Researcher: The target is a DUF4258 domain-containing protein from Bacillales, possibly just one domain of it.

Target sequence: MVKNPGVKVDWSNVSDHGMQRLEQRGVSEAEVNSWVKNGKALEQNGGSKWLYVTKQGAAVVAKDGTLVTVIPAANYDANMWSTVTRLFGSK

The starting minibinder, 91 residues long: QNQQDAADAAAADADREDYFYEAATILILSLLGAIAEENGSNLSASVIKRASKAIKRKLKKQFPGASDEEFESAANTFIQLVALYLEANSQ

Where does it sit?

Modeller: Its first and third helices lie across the target's strands and neighbouring helices. The site offers hydrophobic residues such as Leu42, Leu51, Val53, Ile71 and Met80, along with basic Arg21, Arg25, Lys49 and Arg86. All structures and substitution effects here are computed, not measured. Each variant is compared with the parent, the best design so far.

Researcher: What do Asp18Thr and Ala34Gly do to the binder?

Modeller: Predicted affinity holds about level, so the parent stays. Asp18 forms salt bridges with target Arg21 and Arg25 and hydrogen-bonds to Thr69. Threonine trades these for a hydrogen bond to the target's Val68 backbone, which may compensate. Position 34 only grazes target Asn79 either way.

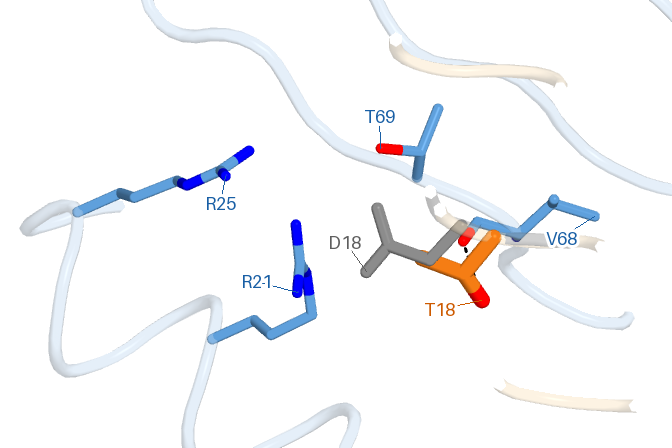
Asp18Thr near target Arg21, Arg25, Val68 and Thr69, with the old side chain gray, the new one orange and target residues blue. The close-ups each come from a single predicted structure, whose polar contacts are dashed; the description keeps to bonds found in a majority of the models.

Researcher: And Leu29Ile with Gly33Thr?

Modeller: Computed binding goes down. Ile29 keeps leucine's contacts with target Val53 and Met80 and adds packing on Thr83, while Thr33 reaches Asn79 and Ser82. However, binder Tyr85 loses its hydrogen bond to target Arg86, and Ala88 leaves Leu87. Gains on the first helix may come at the third's expense.

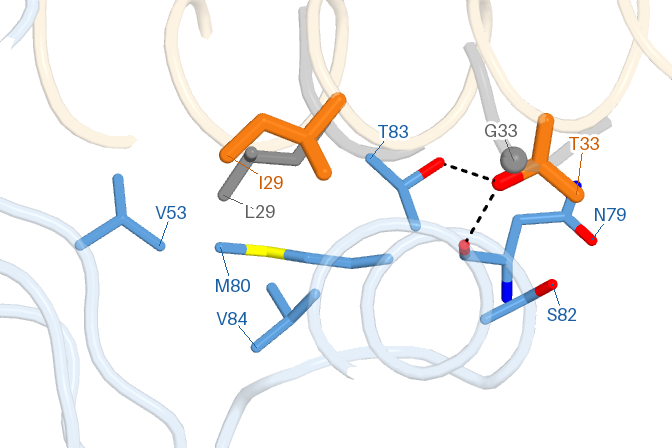
Leu29Ile and Gly33Thr beside target Val53, Asn79, Met80, Ser82 and Thr83.

Researcher: How about Glu22Ala and Asn89Leu?

Modeller: The pair is expected to help, and becomes the parent. Ala22 still rests on target Thr69 and Ile71, without holding a charge against them. Leu89 packs on target Arg86, which asparagine hardly reached, although binder Tyr85 loses its hydrogen bond there. Either substitution could explain the gain.

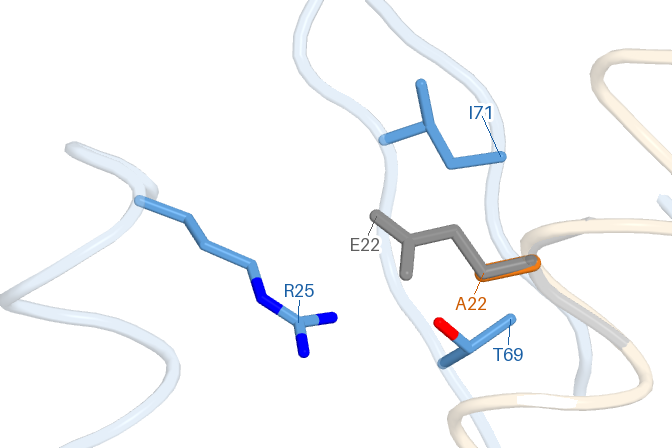
Glu22Ala with target Arg25, Thr69 and Ile71.

Researcher: What about Ser30Gly with Leu32Phe?

Modeller: Predicted affinity falls sharply. Ser30's hydrogen bond to target Asp77 gives way to a backbone bond to Thr83, and Phe32 loses leucine's packing on Thr83. Glycine may also loosen the helix.

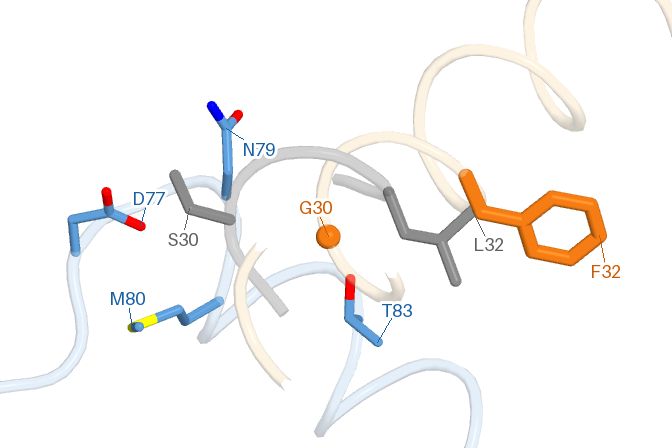
Ser30Gly and Leu32Phe near target Asp77, Asn79, Met80 and Thr83.

Researcher: Thr25Val together with Leu32Ile?

Modeller: That is computed to be unfavorable. Val25 still packs on target Leu51 and Ile71, and Ile32 on Thr83. Elsewhere some contacts form and others break, including binder Leu81's with target Thr83, so the cause is unclear.

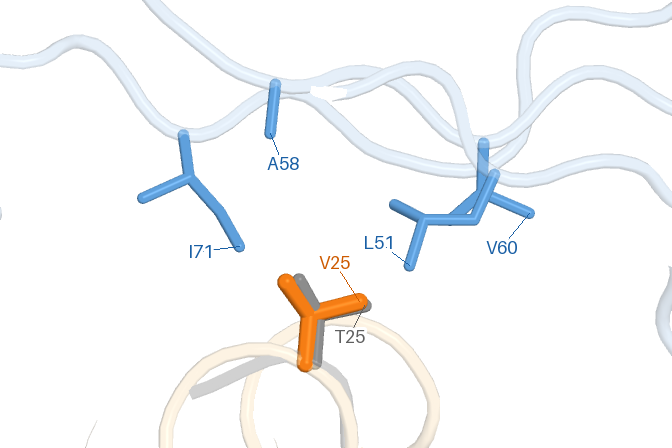
Thr25Val among target Leu51, Ala58, Val60 and Ile71.

Researcher: What if Leu32Phe comes with Gln80Arg?

Modeller: This is expected to be a much weaker binder. Arg80 makes a salt bridge with target Glu43, but gives up glutamine's hydrogen bond to that residue's backbone and its packing on Leu42. Phe32 again has no steady contact. The pose shifts, and binder Tyr21 leaves target Val60 and Val68.

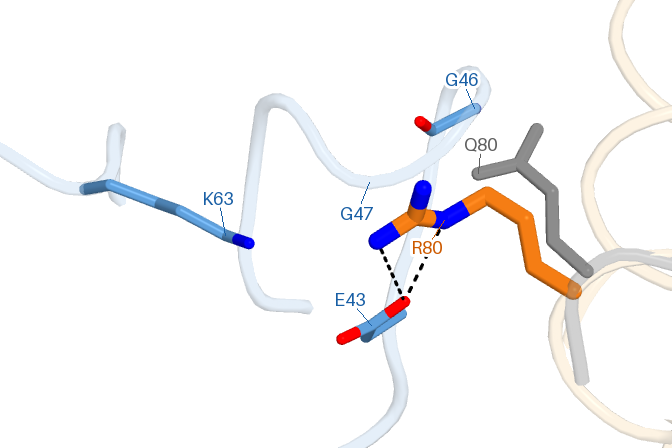
Gln80Arg near target Glu43 and Lys63, with the old binder laid onto the new pose.

Researcher: How do Ile26Thr, Glu37Tyr and Tyr85Phe fare?

Modeller: Computed binding is essentially unchanged, and the parent stands. Thr26 keeps target Met80 but loses Ile71, and Tyr37 drops glutamate's hydrogen bond to Ser82. Phe85 keeps its packing on target Arg86 and adds Thr83, so losses and gains may cancel.

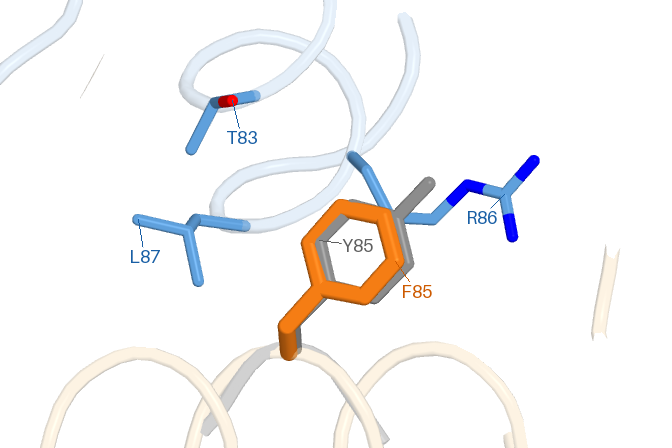
Tyr85Phe beside target Thr83, Arg86 and Leu87.

Researcher: And Asp15Asn with Asp18His?

Modeller: Predicted affinity hardly moves, so neither is kept. Asn15 loses aspartate's links to target His17 and Arg21. His18 loses the salt bridges but packs on target Thr69 and, like threonine, hydrogen-bonds to the Val68 backbone. These acidic charges appear replaceable.

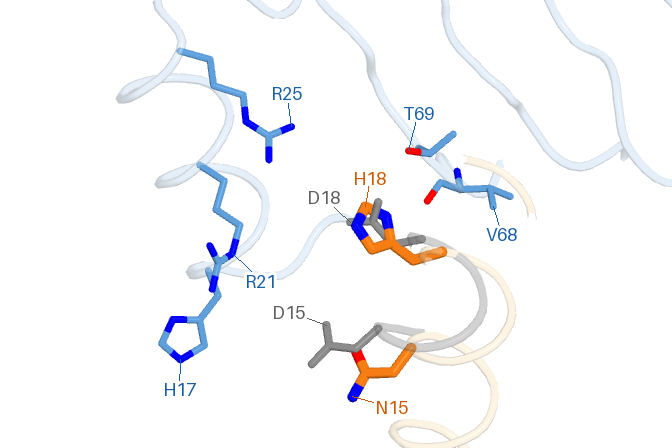
Asp18His and Asp15Asn with target His17, Arg21, Arg25, Val68 and Thr69.

Researcher: What happens with Leu29Thr and Tyr85Arg?

Modeller: They are expected to hurt badly. The smaller, polar Thr29 touches target Thr83 but no longer reaches hydrophobic Val53 and Met80. Arg85 puts a positive charge near target Arg86, where tyrosine packed. Lost burial and repulsion are both plausible causes.

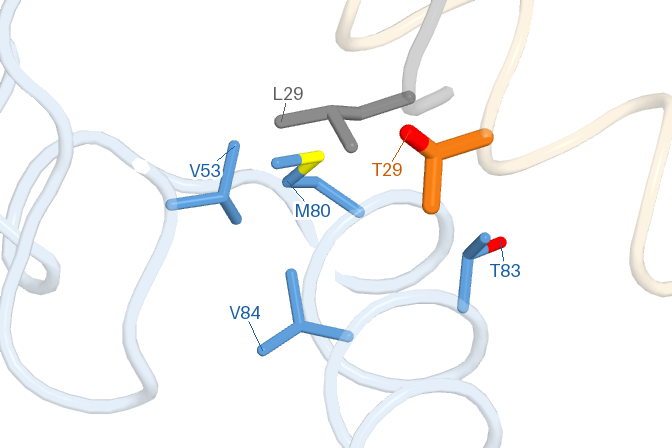
Leu29Thr near target Val53, Met80, Thr83 and Val84.

Researcher: Asp5Leu, Leu29Ile and Ala34Arg?

Modeller: Computed binding goes up, and all three pass into the new parent. Ile29 retains target Val53 and Met80 and adds packing on Thr83. Binder Tyr21 and Ser73 gain hydrogen bonds to target Asn45, while Glu37 loses its bond to Ser82. Position 5 has no steady contact and position 34 still just brushes target Asn79, so isoleucine is the likeliest contributor, though it isn't isolated. Its earlier setback may therefore reflect the accompanying Gly33Thr.

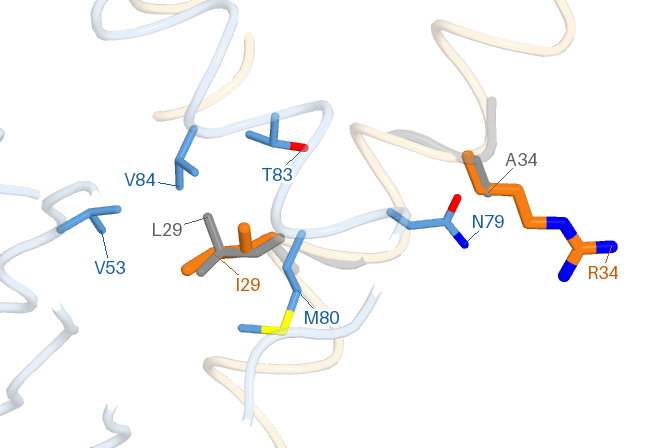
Leu29Ile and Ala34Arg with target Val53, Asn79, Met80 and Thr83.

Researcher: What about Tyr21Glu, Ser30Asn and Gly33Tyr?

Modeller: Predicted affinity falls steeply, and the binder can't be placed reliably. In the parent, Tyr21 lies against target Gln44, Lys49, Val60 and Val68, a surface glutamate probably covers poorly. Ser30 bonds to target Asp77, and Gly33's backbone to Thr83, where a bulky ring might crowd the interface.

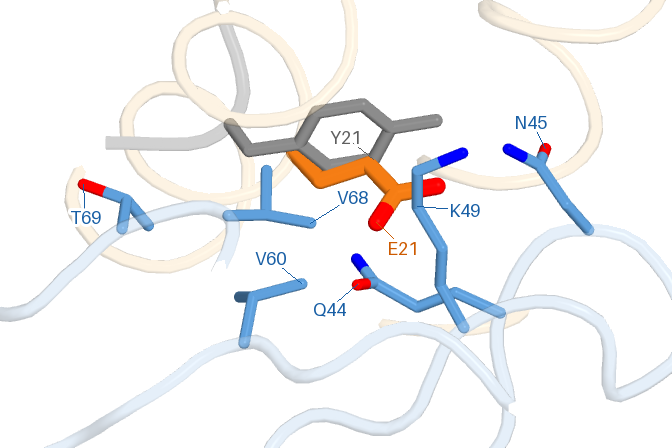
Tyr21Glu near target Gln44, Lys49, Val60 and Val68, with the variant laid onto the parent's pose.

Researcher: And Asp18Ala with Lys53Asn?

Modeller: That is computed to be strongly unfavorable. Ala18 loses the salt bridges and hydrogen bond, packing instead on target Val60, Val68 and Thr69. The pose shifts, taking binder Tyr21 off those valines. Binder position 53, in the second helix, has no steady target contact before or after.

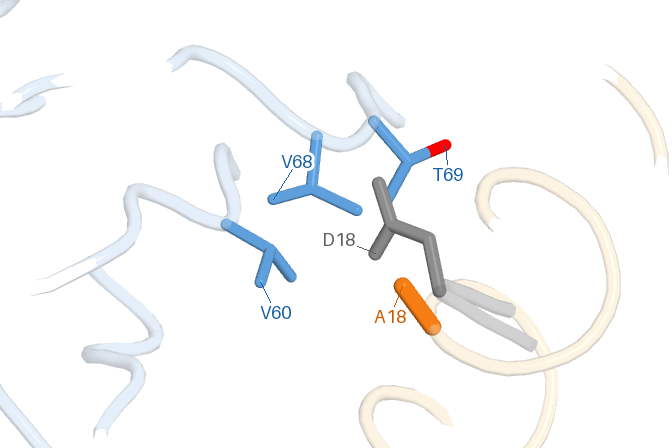
Asp18Ala beside target Val60, Val68 and Thr69, with the old binder laid onto the new pose.

Researcher: Tyr21Arg, Glu69Gln and Ser73Gln?

Modeller: Computed binding goes down a long way, with no dependable pose. Flexible, charged arginine may be a poor stand-in for Tyr21's ring. Longer glutamine could also upset Ser73's hydrogen bonds to target Asn45, which binder Glu69 only skims.

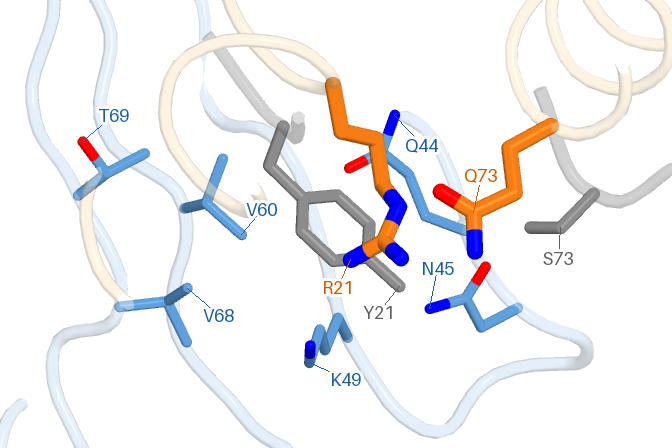
Tyr21Arg and Ser73Gln with target Gln44, Asn45, Lys49, Val60 and Val68.

Researcher: How does Asp18Ala do alongside Leu32Val?

Modeller: A far weaker binder is expected, and its placement is uncertain. Alanine cannot supply Asp18's polar contacts, and shorter valine may fall short of target Thr83, where Leu32 packs.

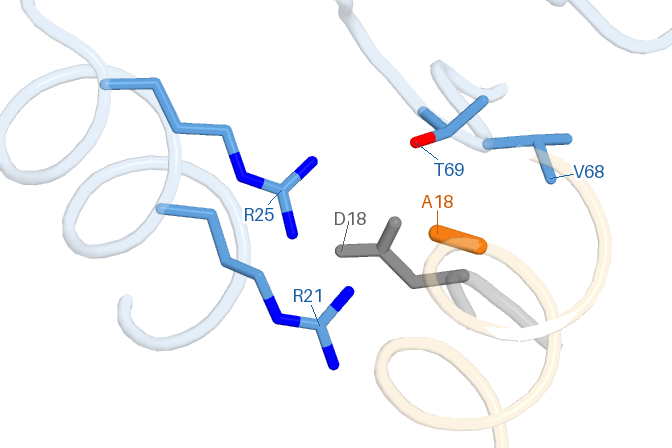
Asp18Ala near target Arg21, Arg25, Val68 and Thr69, with the variant laid onto the parent's pose.

Researcher: And Asp18Ala with Tyr21Gln?

Modeller: Predicted affinity falls heavily. In a shifted pose, Ala18 sits on target Val60 and Val68, formerly covered by tyrosine, while Gln21 scarcely meets Gln44 and Asn45. Binder Asp15 takes over bonds to target Arg25 and Thr69, but binder Thr25 loses Ile71 and Ile29 loses Val53, suggesting the helix slips out of register.

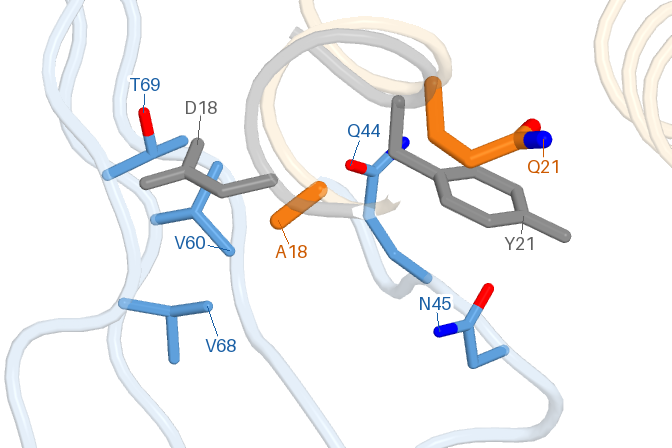
Asp18Ala and Tyr21Gln with target Gln44, Asn45, Val60, Val68 and Thr69, the old binder laid onto the new pose.

Researcher: What about Asp18Ala and Glu70Asp?

Modeller: This pair is expected to hurt greatly, and no trustworthy pose emerges. Glu70 makes only glancing contact with target Asn45, so suspicion falls on Ala18, though it never appears alone. Aspartate, threonine and histidine all hydrogen-bond near target Val68 and Thr69. Alanine's side chain cannot, which may leave the helix unanchored.

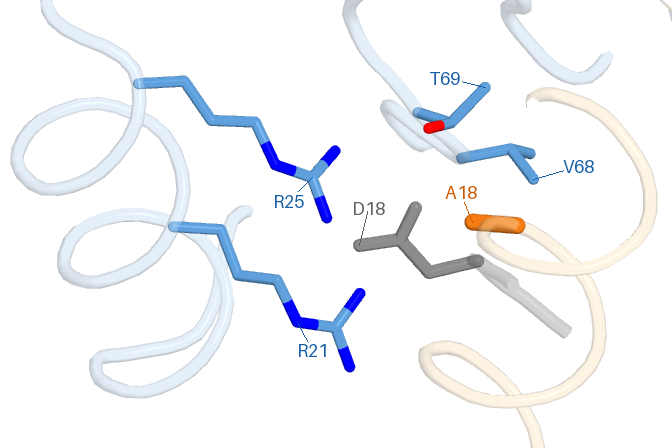
Asp18Ala beside target Arg21, Arg25, Val68 and Thr69, the variant laid onto the parent's pose.

Researcher: And Thr25Lys, Arg34Lys and Leu81Ile?

Modeller: Computed binding goes down drastically, leaving the pose unresolved. Lysine would put a long, charged chain where Thr25 nestles against target Leu51 and Ile71. Isoleucine could disturb Leu81's fit on target Leu42, Thr83 and Leu87. Arg34 is peripheral and probably matters less.

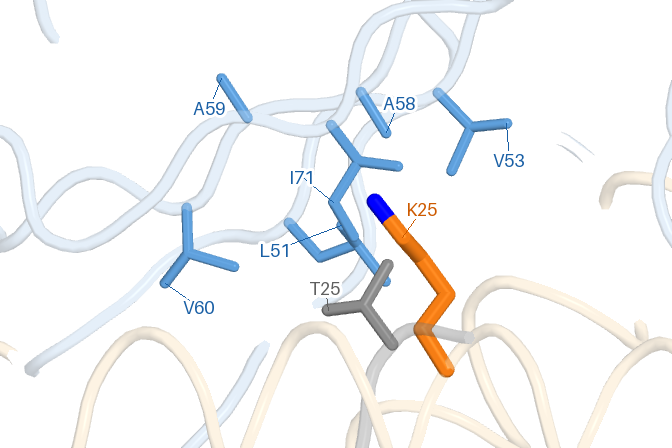
Thr25Lys among target Leu51, Val53, Val60 and Ile71, with the variant laid onto the parent's pose.

Researcher: Which design comes out best, and what does this target want?

Modeller: The best carries Asp5Leu, Glu22Ala, Leu29Ile, Ala34Arg and Asn89Leu. It has a confidently modelled interface and is expected to be a stronger binder than the start.

Its sequence: QNQQLAADAAAADADREDYFYAAATILIISLLGRIAEENGSNLSASVIKRASKAIKRKLKKQFPGASDEEFESAANTFIQLVALYLEALSQ

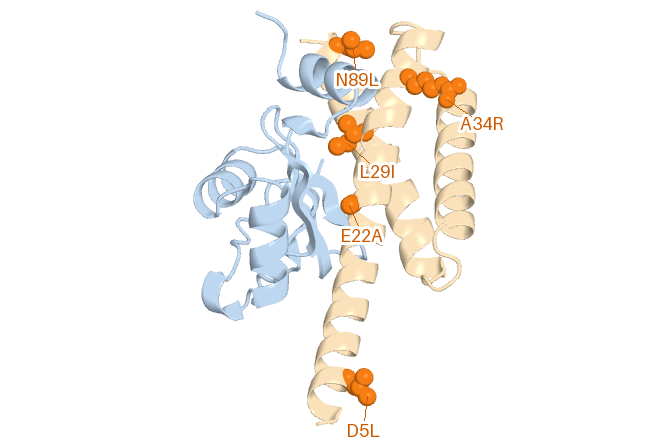
The whole final complex, target pale blue and binder pale orange, with side chains that differ from the start as orange spheres.

Modeller: On the binder's first helix, the predictions favor a hydrogen-bonding side chain at 18, tyrosine at 21 over target Val60 and Val68, and compact residues at 22 and 25. They favor isoleucine or leucine at 29 against target Val53 and Met80, with Ser30, Leu32 and Gly33 retained. On the third helix, they favor keeping Ser73, Thr77, Gln80 and Leu81 along the target's stretch from Leu42 to Asn45, plus an aromatic ring at 85 and leucine at 89 against target Arg86.

They disfavor alanine at 18, glutamate, arginine or glutamine at 21, lysine at 25, threonine at 29, phenylalanine at 32, larger residues at 33, and arginine at 80 or 85. Because substitutions come in groups, each of these preferences is an inference.